# Substitutions in a minibinder against a DUF6969 domain-containing protein

The starting design is a 73-residue minibinder modelled against a DUF6969 domain-containing protein from Pseudomonadota. Every structure and every binding outcome described here is a computational prediction, not a measurement.

Target sequence: MNDNTFEIDNNVFTKLSRIQLELMADAGARIIECYRVLQKGGLNIVGEVLKGQGEFYELEHYPKDDVFDGETNSQYYYHAHRAETSENGHFHTFLRQPGMPPGLLPVPHDGAESWPEGRDSLSHLIGISMDAYGFPLGLFATNRWVTAEAWYKAEDVIAMLDHFRIDHAYPSWPVNLWISAMLVLFRPQIEALIQQRDQIIADWKLKHTGMDVYEDRELEITGYASINVEQQIRHVVAAIGKHDMST

Starting binder sequence: MEPKRAVLTVEEFLKLWRLAKAARESGDDDAPFGILPDINENDEIVVTFLSPEEIEKYKDYDNYLLVPPFFFS

The two are predicted to dock like this:
């Protein structure tokens, strides 16, 4: 069993700045409001990306052709599962090259597989695992072959997180606000998963010589962290109340 | 005078959070109450309301919020 499950250290919240905690509380408020407005209409996050897309949800991108924001160059899609698990599917989130901080380049690559280049380059940010009721279960990182991304080093991908935002009505404005806020509320877990991703790749490369590590189908998930939105908000509240008492 | 405490849901706390943030962004420095958040042993959000006198005791700390007075009317 490949157990790349990550458990965040409770101490991480005590080290966050007041400014970061406020951004996370604001994101939490946004997420709860998105749930409220969707639920009042009998809707949920997953239902909104699947509506109008047909009866079958096998291994397709939802909504069709993905969701893009032309201002920020952010992108996501939902990928439904047929397996008997608690997971209904998951989101993949990306930032495309025009939206990245200036001067970022993929790591050097001498393997046979061609990576997207120039303005067509993109980086995966994080995956969000979802249940059948439209609530998030976990966050995860993957290997390059899963997403067909260009590989940027962890510190560069973390810098991209501040640039992800989708703020328009297709397929659903509450969903787009929700996914953008998820990357803010769970920033500590996301940073940790991205850093672990690179460590896992480095360790794997040492153990499996003679193969392009980024294409090794035996390495799919490079980290997973279980999450709960309300519990994360409680952690933020606790950290605010304990923030630097300069004794 | 004893500080008042209340147990809040996540949603109720976030409403107070929004009010405190709106007051700060408007530049209103006349907020008469502080809110000191905590989590109790039952994993519930608890807030302690700080009077202007109590705020003076905590003025050098960065762990409370200011709430406009009309919230309590």
């Amino acid at each position: 069993m490949n157990d790349n499950t990550f458990e965040i250290d409770n101490n991480v919240f005590t080290k966050l700045s007041r400014i970061q905690l406020e951004l996370m509380a604001d994101a939490g408020a946004r997420i709860i409001e998105c749930y409220r407005v969707l639920q009042k209409g009998g809707l949920n996050i997953v239902g909104e990306v699947l509506k109008g897309q047909g009866e079958f949800y096998e291994l397709e991108h939802y909504p069709k052709d993905d969701v893009f924001d032309g201002e920020t160059n952010s992108q996501y899609y939902y990928h439904a599962h047929r397996a008997e698990t608690s997971e209904n599917g998951h989101f993949h989130t990306f930032l495309r090259q025009p939206g990245m901080p200036p001067g970022l380049l993929p790591v050097p690559h001498d393997g046979a597989e061609s990576w997207p280049e120039g303005r067509d380059s993109l980086s995966h940010l994080i995956g969000i695992s979802m249940d059948a009721y439209g609530f998030p279960l976990g966050l995860f990182a993957t290997n390059r072959w899963v997403t067909a991304e260009a590989w940027y080093k962890a510190e560069d991908v973390i810098a991209m997180l501040d640039h992800f935002r989708i703020d328009h009505a297709y397929p659903s404005w509450p969903v787009n606000l929700w996914i953008s806020a998820m990357l803010v509320l769970f920033r500590p877990q996301i940073e940790a998963l991205i850093q672990q991703r690179d460590q896992i790749i480095a360790d794997w490369k040492l153990k499996h010589t003679g193969m392009d590590v980024y294409e090794d189908r035996e390495l799919e998930i490079t980290g997973y962290a279980s999450i709960n939105v309300e519990q994360q908000i409680r952690h933020v509240v606790a950290a605010i109340g304990k923030h630097d008492m300069s004794t | 005078m004893e500080p008042k405490r209340a147990v809040l849901t996540v949603e109720e706390f976030l409403k107070l959070w929004r009010l405190a943030k709106a007051a700060r962004e408007s530049g209103d420095d006349d907020a008469p109450f502080g809110i000191l958040p905590d989590i109790n042993e039952n994993d519930e959000i608890v807030v302690t309301f700080l009077s202007p006198e109590e705020i003076e005791k905590y003025k050098d700390y960065d762990n409370y919020l200011l709430v406009p007075p009309f919230f309590f009317s």

The binder's first helix lies across two target helices. Its Val10, Phe13, Leu14 and Trp17 cover a largely nonpolar patch that includes target Ala25, Ala29, Ile32, Ile233, Val237 and Ile240, while its Lys21 and Arg24 pair with target Asp26 and Glu22. Binder strands follow the target helix from Arg234 to Gly241, and a binder loop reaches target Arg18 and Gly241.

All substitutions are in the binder. Each variant is made from and compared with the reference, the best design so far.

## Valine 10 to aspartate, phenylalanine 13 to asparagine, leucine 14 to tyrosine, aspartate 38 to asparagine

Val10, Phe13 and Leu14 cover target Ile233, Val237 and neighboring residues, and Asp38 grazes Val237. Predicted binding is sharply reduced, and no reliable pose emerges. Placing charged and polar groups against a hydrophobic surface probably costs both packing and hydration.

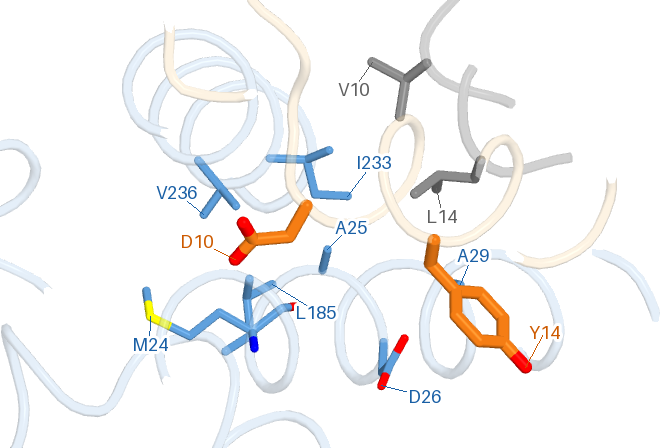
Leucine 14 to tyrosine and valine 10 to aspartate, overlaid on the earlier pose near target Ala25, Ala29 and Ile233, with old side chains gray, new ones orange and target residues blue. Here and below, any dashes link polar atoms that lie close in one sampled model; the text counts only contacts that most of the models share.

## Arginine 18 to histidine, lysine 21 to arginine, tyrosine 61 to glycine, leucine 65 to lysine

Lys21 lies against target Asp26 and forms a salt bridge with it, while the other three residues only brush the target. The variant is predicted to bind worse. Arg21 bridges to both target Glu22 and Asp26, but the pose shifts and binder Asp62 loses target Arg18. A flexible glycine next to Asp62 may loosen that loop.

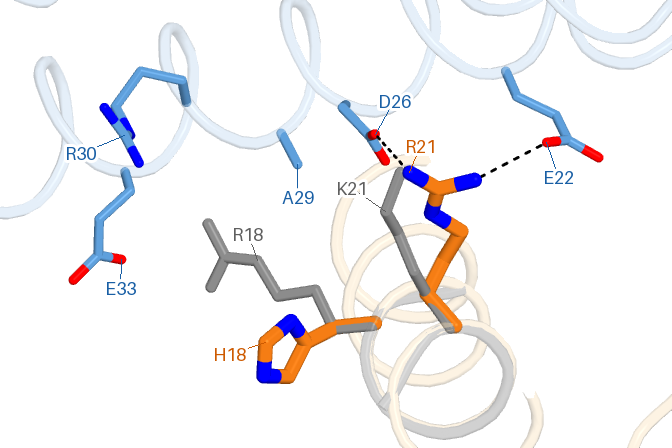
Lysine 21 to arginine and arginine 18 to histidine, with target Glu22, Asp26, Ala29 and Glu33.

## Valine 10 to phenylalanine, proline 37 to phenylalanine, isoleucine 39 to threonine, aspartate 62 to glutamate

Val10, Pro37 and Ile39 line the target helix between Glu230 and Gly241, and Asp62 pairs with target Arg18. The calculation strongly disfavors this variant and cannot place it with confidence. Two aromatic rings may be too bulky for sites that held compact side chains.

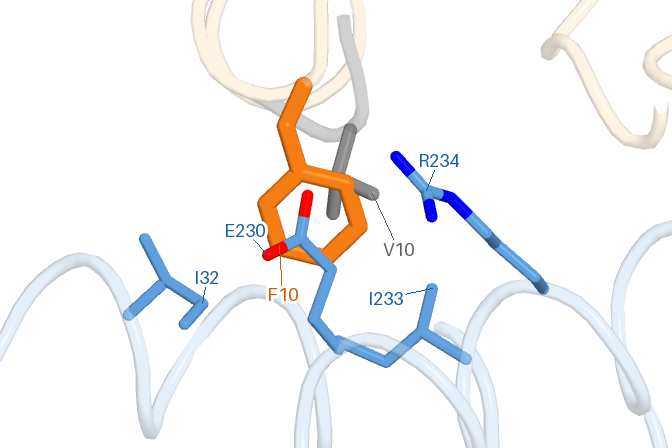
Valine 10 to phenylalanine, with target Ile32, Glu230, Ile233 and Arg234.

## Leucine 14 to valine, arginine 24 to asparagine, isoleucine 45 to threonine, tyrosine 61 to leucine

Leu14 spans target Ala29, Ile32 and Ile233, Arg24 pairs with target Glu22, Ile45 rests on target Val237, and Tyr61 skims target Met245. Predicted binding is reduced. Val14 no longer reaches Ile233, Asn24 loses the salt bridge, and Thr45 makes only glancing contact. These losses apparently outweigh gains elsewhere, including a salt bridge from binder Asp38 to target Lys242.

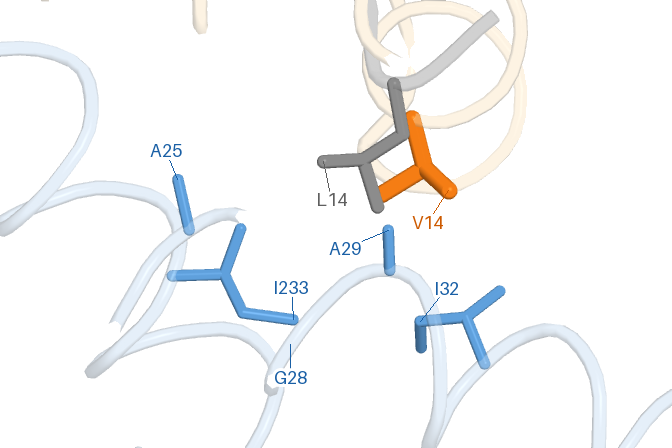
Leucine 14 to valine, with target Ala29, Ile32 and Ile233.

## Tryptophan 17 to tyrosine, aspartate 38 to glycine

Trp17 sits against target Glu22, Ala25 and Ile240 and hydrogen-bonds to target Asp26, whereas Asp38 is peripheral. The variant is predicted to bind far worse, with no dependable pose. Tyrosine probably cannot match the indole's breadth and donor position, although glycine could also destabilize the binder's strand.

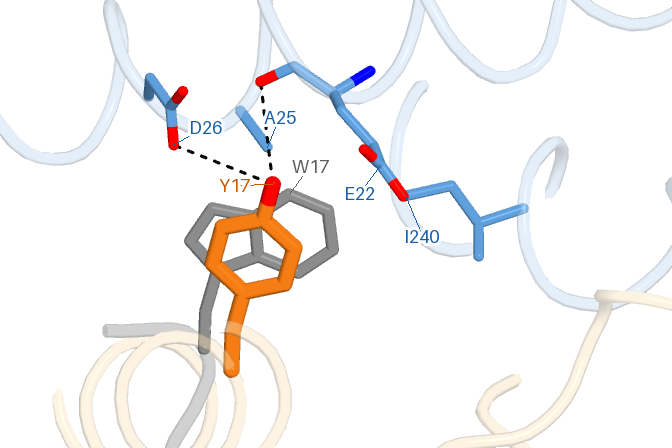
Tryptophan 17 to tyrosine, with target Glu22, Ala25, Asp26 and Ile240.

## Tryptophan 17 to methionine, asparagine 63 to tyrosine

Trp17 bridges the two target helices, and Asn63 hydrogen-bonds to the backbone of target Gly241. This pair is strongly disfavored by the calculation, which leaves the binder's position uncertain. Methionine offers neither a flat ring nor a donor for target Asp26, and tyrosine may be too long to replace Asn63.

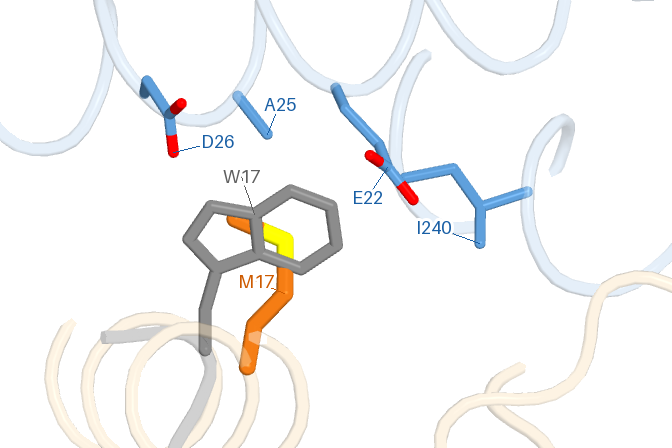
Tryptophan 17 to methionine, with target Glu22, Ala25, Asp26 and Ile240.

## Tryptophan 17 to lysine, aspartate 28 to glutamate, aspartate 62 to leucine, asparagine 63 to serine

Trp17 contacts target Ala25, Asp26 and Ile240, Asp62 and Asn63 hold target Arg18 and Gly241, and Asp28 has no lasting contact. Predicted binding falls steeply, and no trustworthy complex results. Lysine could complement the nearby target acids but probably cannot replace the ring's packing. The loop substitutions may add to the loss.

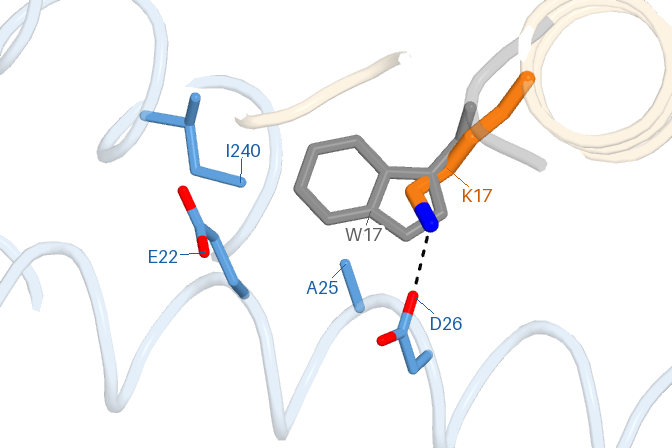
Tryptophan 17 to lysine, with target Glu22, Ala25, Asp26 and Ile240.

## Lysine 21 to arginine, aspartate 38 to glutamate, isoleucine 39 to methionine, aspartate 43 to leucine

Lys21 pairs with target Asp26, Asp38 grazes target Val237, Ile39 covers target Arg234, Val237 and Ala238, and the backbone of Asp43 hydrogen-bonds to Arg234. The calculation disfavors the variant. Leu43 keeps the backbone bond and Arg21 again reaches both target acids, but Met39 loses Val237. An unbranched side chain may fit this strand site less well.

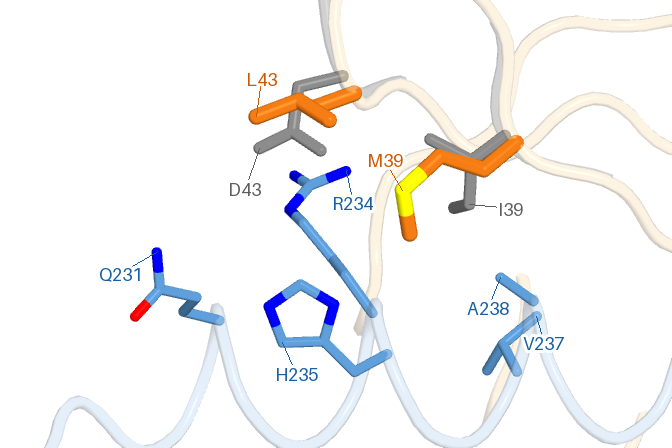
Isoleucine 39 to methionine and aspartate 43 to leucine, with target Arg234, Val237 and Ala238.

## Valine 7 to isoleucine, arginine 18 to leucine, alanine 31 to glycine, isoleucine 39 to valine

Val7 and Ala31 make no steady contact, binder Arg18 brushes target Ala29 and Glu33, and Ile39 covers target Arg234, Val237 and Ala238. Predicted binding is improved, and this variant becomes the reference. Val39 keeps the same partners, Leu18 settles against Ala29, and binder Glu11 now meets target Ile32. Leucine plausibly extends the hydrophobic face, though no substitution is tested alone.

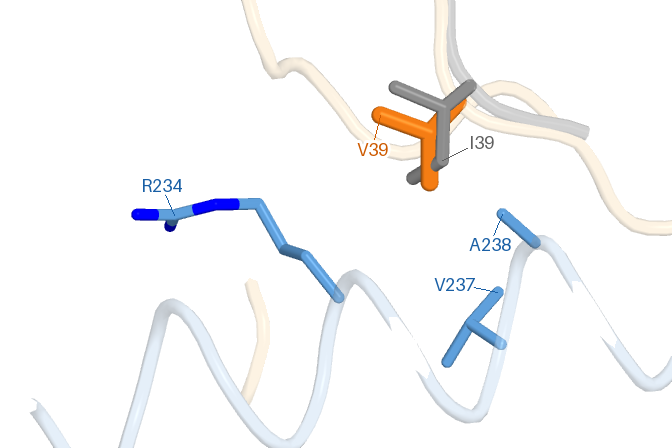
Isoleucine 39 to valine, with target Arg234, Val237 and Ala238.

## Glutamate 11 to proline, aspartate 60 to asparagine

Glu11 leans on target Ile32, and Asp60 lightly touches target Met245. Predicted binding is essentially unchanged, so the reference stays. Pro11 keeps the Ile32 contact and Asn60 has no steady partner, suggesting that neither negative charge matters much.

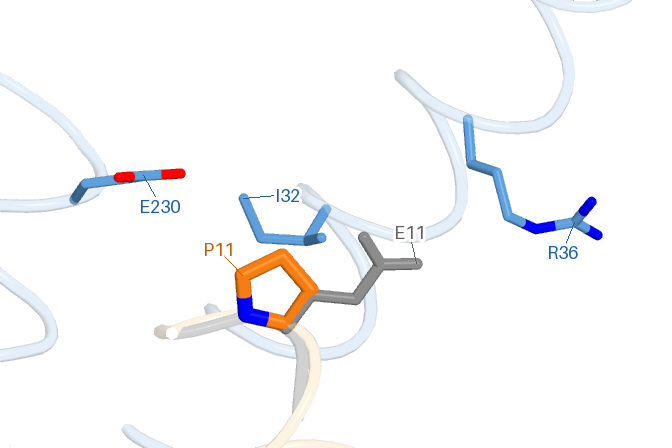
Glutamate 11 to proline, with target Ile32, Arg36 and Glu230.

## Leucine 14 to glutamate, isoleucine 45 to leucine

Leu14 nestles among target Ala29, Ile32 and Ile233, and Ile45 contacts target Arg234 and Val237. The variant is predicted to bind much worse. Leu45 keeps its partners, but Glu14 loses Ile233 and binder Val39 loses Val237. The likeliest cost is a carboxylate in a nonpolar site.

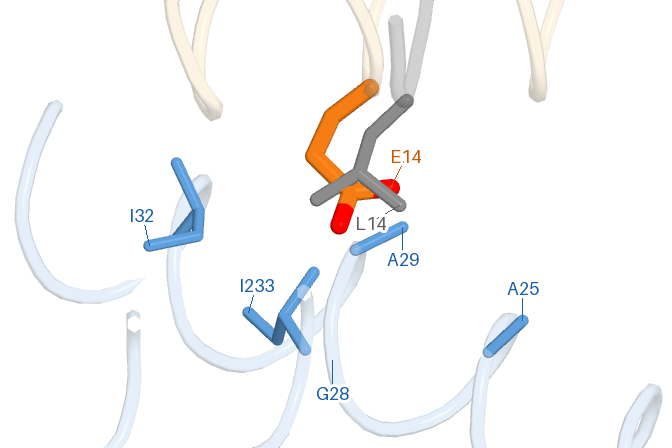
Leucine 14 to glutamate, with target Ala29, Ile32 and Ile233.

## Phenylalanine 13 to tryptophan, leucine 36 to tryptophan

Phe13 rests on target Val237, and Leu36 just reaches target Gly241. The calculation favors this variant, which becomes the reference. Trp13 spans target Ala25, Val237 and Ile240, and Trp36 hydrogen-bonds to the Gly241 backbone. Binder Leu14 gains target Gly28, while Asp62 and Asn63 add hydrogen bonds to target His243 and the Ile240 backbone, respectively. The larger rings appear to fill spare room and seat the binder more closely, but their contributions are not separated.

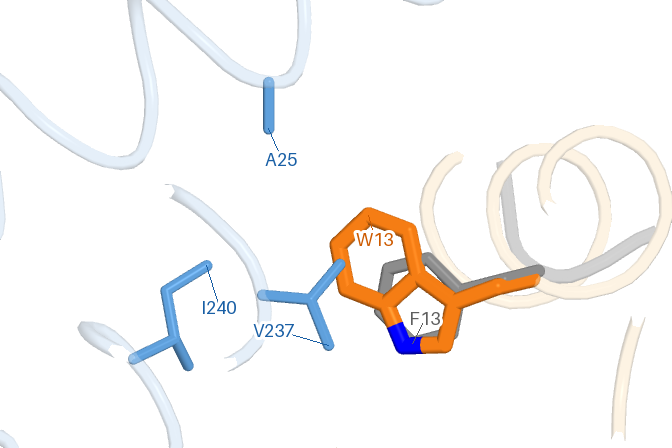
Phenylalanine 13 to tryptophan, with target Ala25, Val237 and Ile240.

## Tyrosine 58 to histidine, aspartate 60 to lysine, aspartate 62 to leucine, asparagine 63 to serine

Tyr58 and Asp60 make little or no contact. Asp62 engages target Arg18, His243 and Met245, and Asn63 hydrogen-bonds to the target backbone at Ile240, Gly241 and His243. Predicted binding is greatly reduced. Leu62 and Ser63 both disengage, and new contacts from binder His58 and Trp36 to Met245 seem unable to replace that polar network.

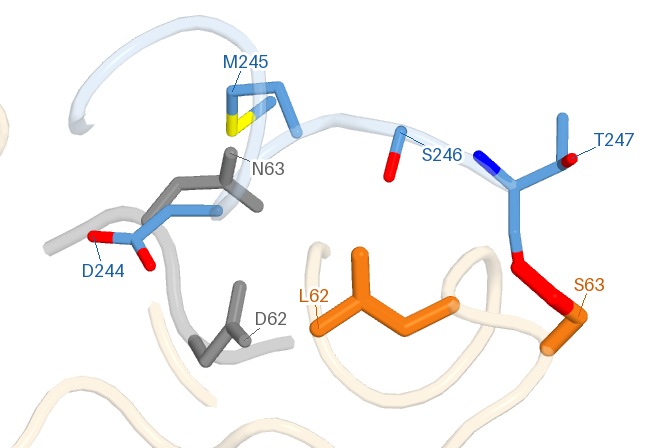
Asparagine 63 to serine and aspartate 62 to leucine, with the old binder overlaid on the new pose near target Asp244, Met245 and Ser246.

## Tryptophan 13 to valine, asparagine 63 to serine

Trp13 covers target Ala25, Val237 and Ile240, and Asn63 bonds to the target backbone around Gly241. The result is a variant predicted to bind far worse. Val13 only grazes Val237, which binder Val39 and Ile45 also lose. Ser63 still touches Gly241 but hydrogen-bonds only to the His243 backbone. Both side chains are probably too short for their sites.

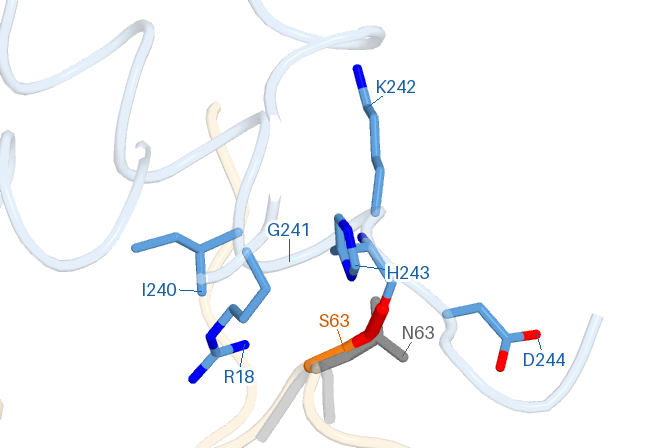
Asparagine 63 to serine, with target Ile240, Gly241 and His243.

## Tryptophan 13 to phenylalanine, aspartate 62 to leucine

Trp13 links the two target helices, and Asp62 holds target Arg18, His243 and Met245. The calculation heavily disfavors the pair. Phe13 retains only target Val237, Leu62 disengages, and binder Trp36 loses its hydrogen bond to target Gly241. Because earlier references carry Phe13, the size of the drop suggests that Leu62 contributes substantially.

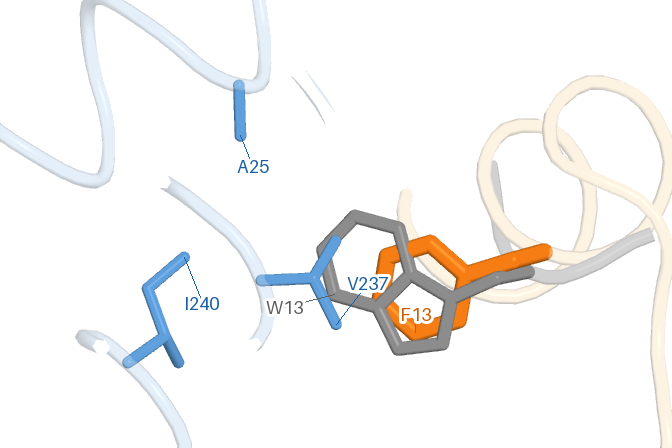
Tryptophan 13 to phenylalanine, with target Ala25, Val237 and Ile240.

## The final design

The best design is the variant that introduces Trp13 and Trp36, carrying forward Ile7, Leu18, Gly31 and Val39. It is predicted to bind far better than the starting design, with a confidently modelled interface.

Final binder sequence: MEPKRAILTVEEWLKLWLLAKAARESGDDDGPFGIWPDVNENDEIVVTFLSPEEIEKYKDYDNYLLVPPFFFS

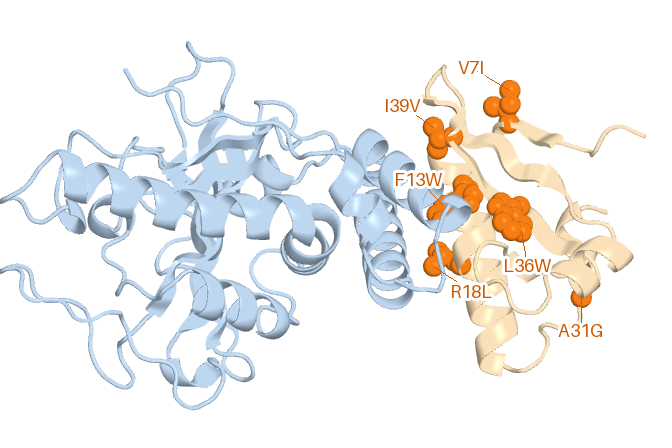
The final complex, with the target pale blue, the binder pale orange and side chains that differ from the start as orange spheres.

## What the target wants from a binder

The predictions favor a continuous hydrophobic face across the two target helices, although every variant combines substitutions and individual preferences remain inferences. That face has a compact valine at binder position 10, leucine at 14 reaching target Ile233, and leucine at 18 over target Ala29. Tryptophans at 13 and 17 cover target Ala25 and Ile240, the latter also hydrogen-bonding to target Asp26. On the strands, valine or isoleucine at 39 and isoleucine at 45 suit target Val237.

Around this core, the predictions favor Lys21 and Arg24 opposite the target's acids, Trp36 and Asn63 bonding to its backbone near Gly241, and Asp62 beside target Arg18 and His243. Binder positions 11 and 60 appear tolerant. The calculations disfavor variants that put polar groups into the hydrophobic face, add bulk at 10 and 37, shrink either central tryptophan, or replace Asp62 or Asn63.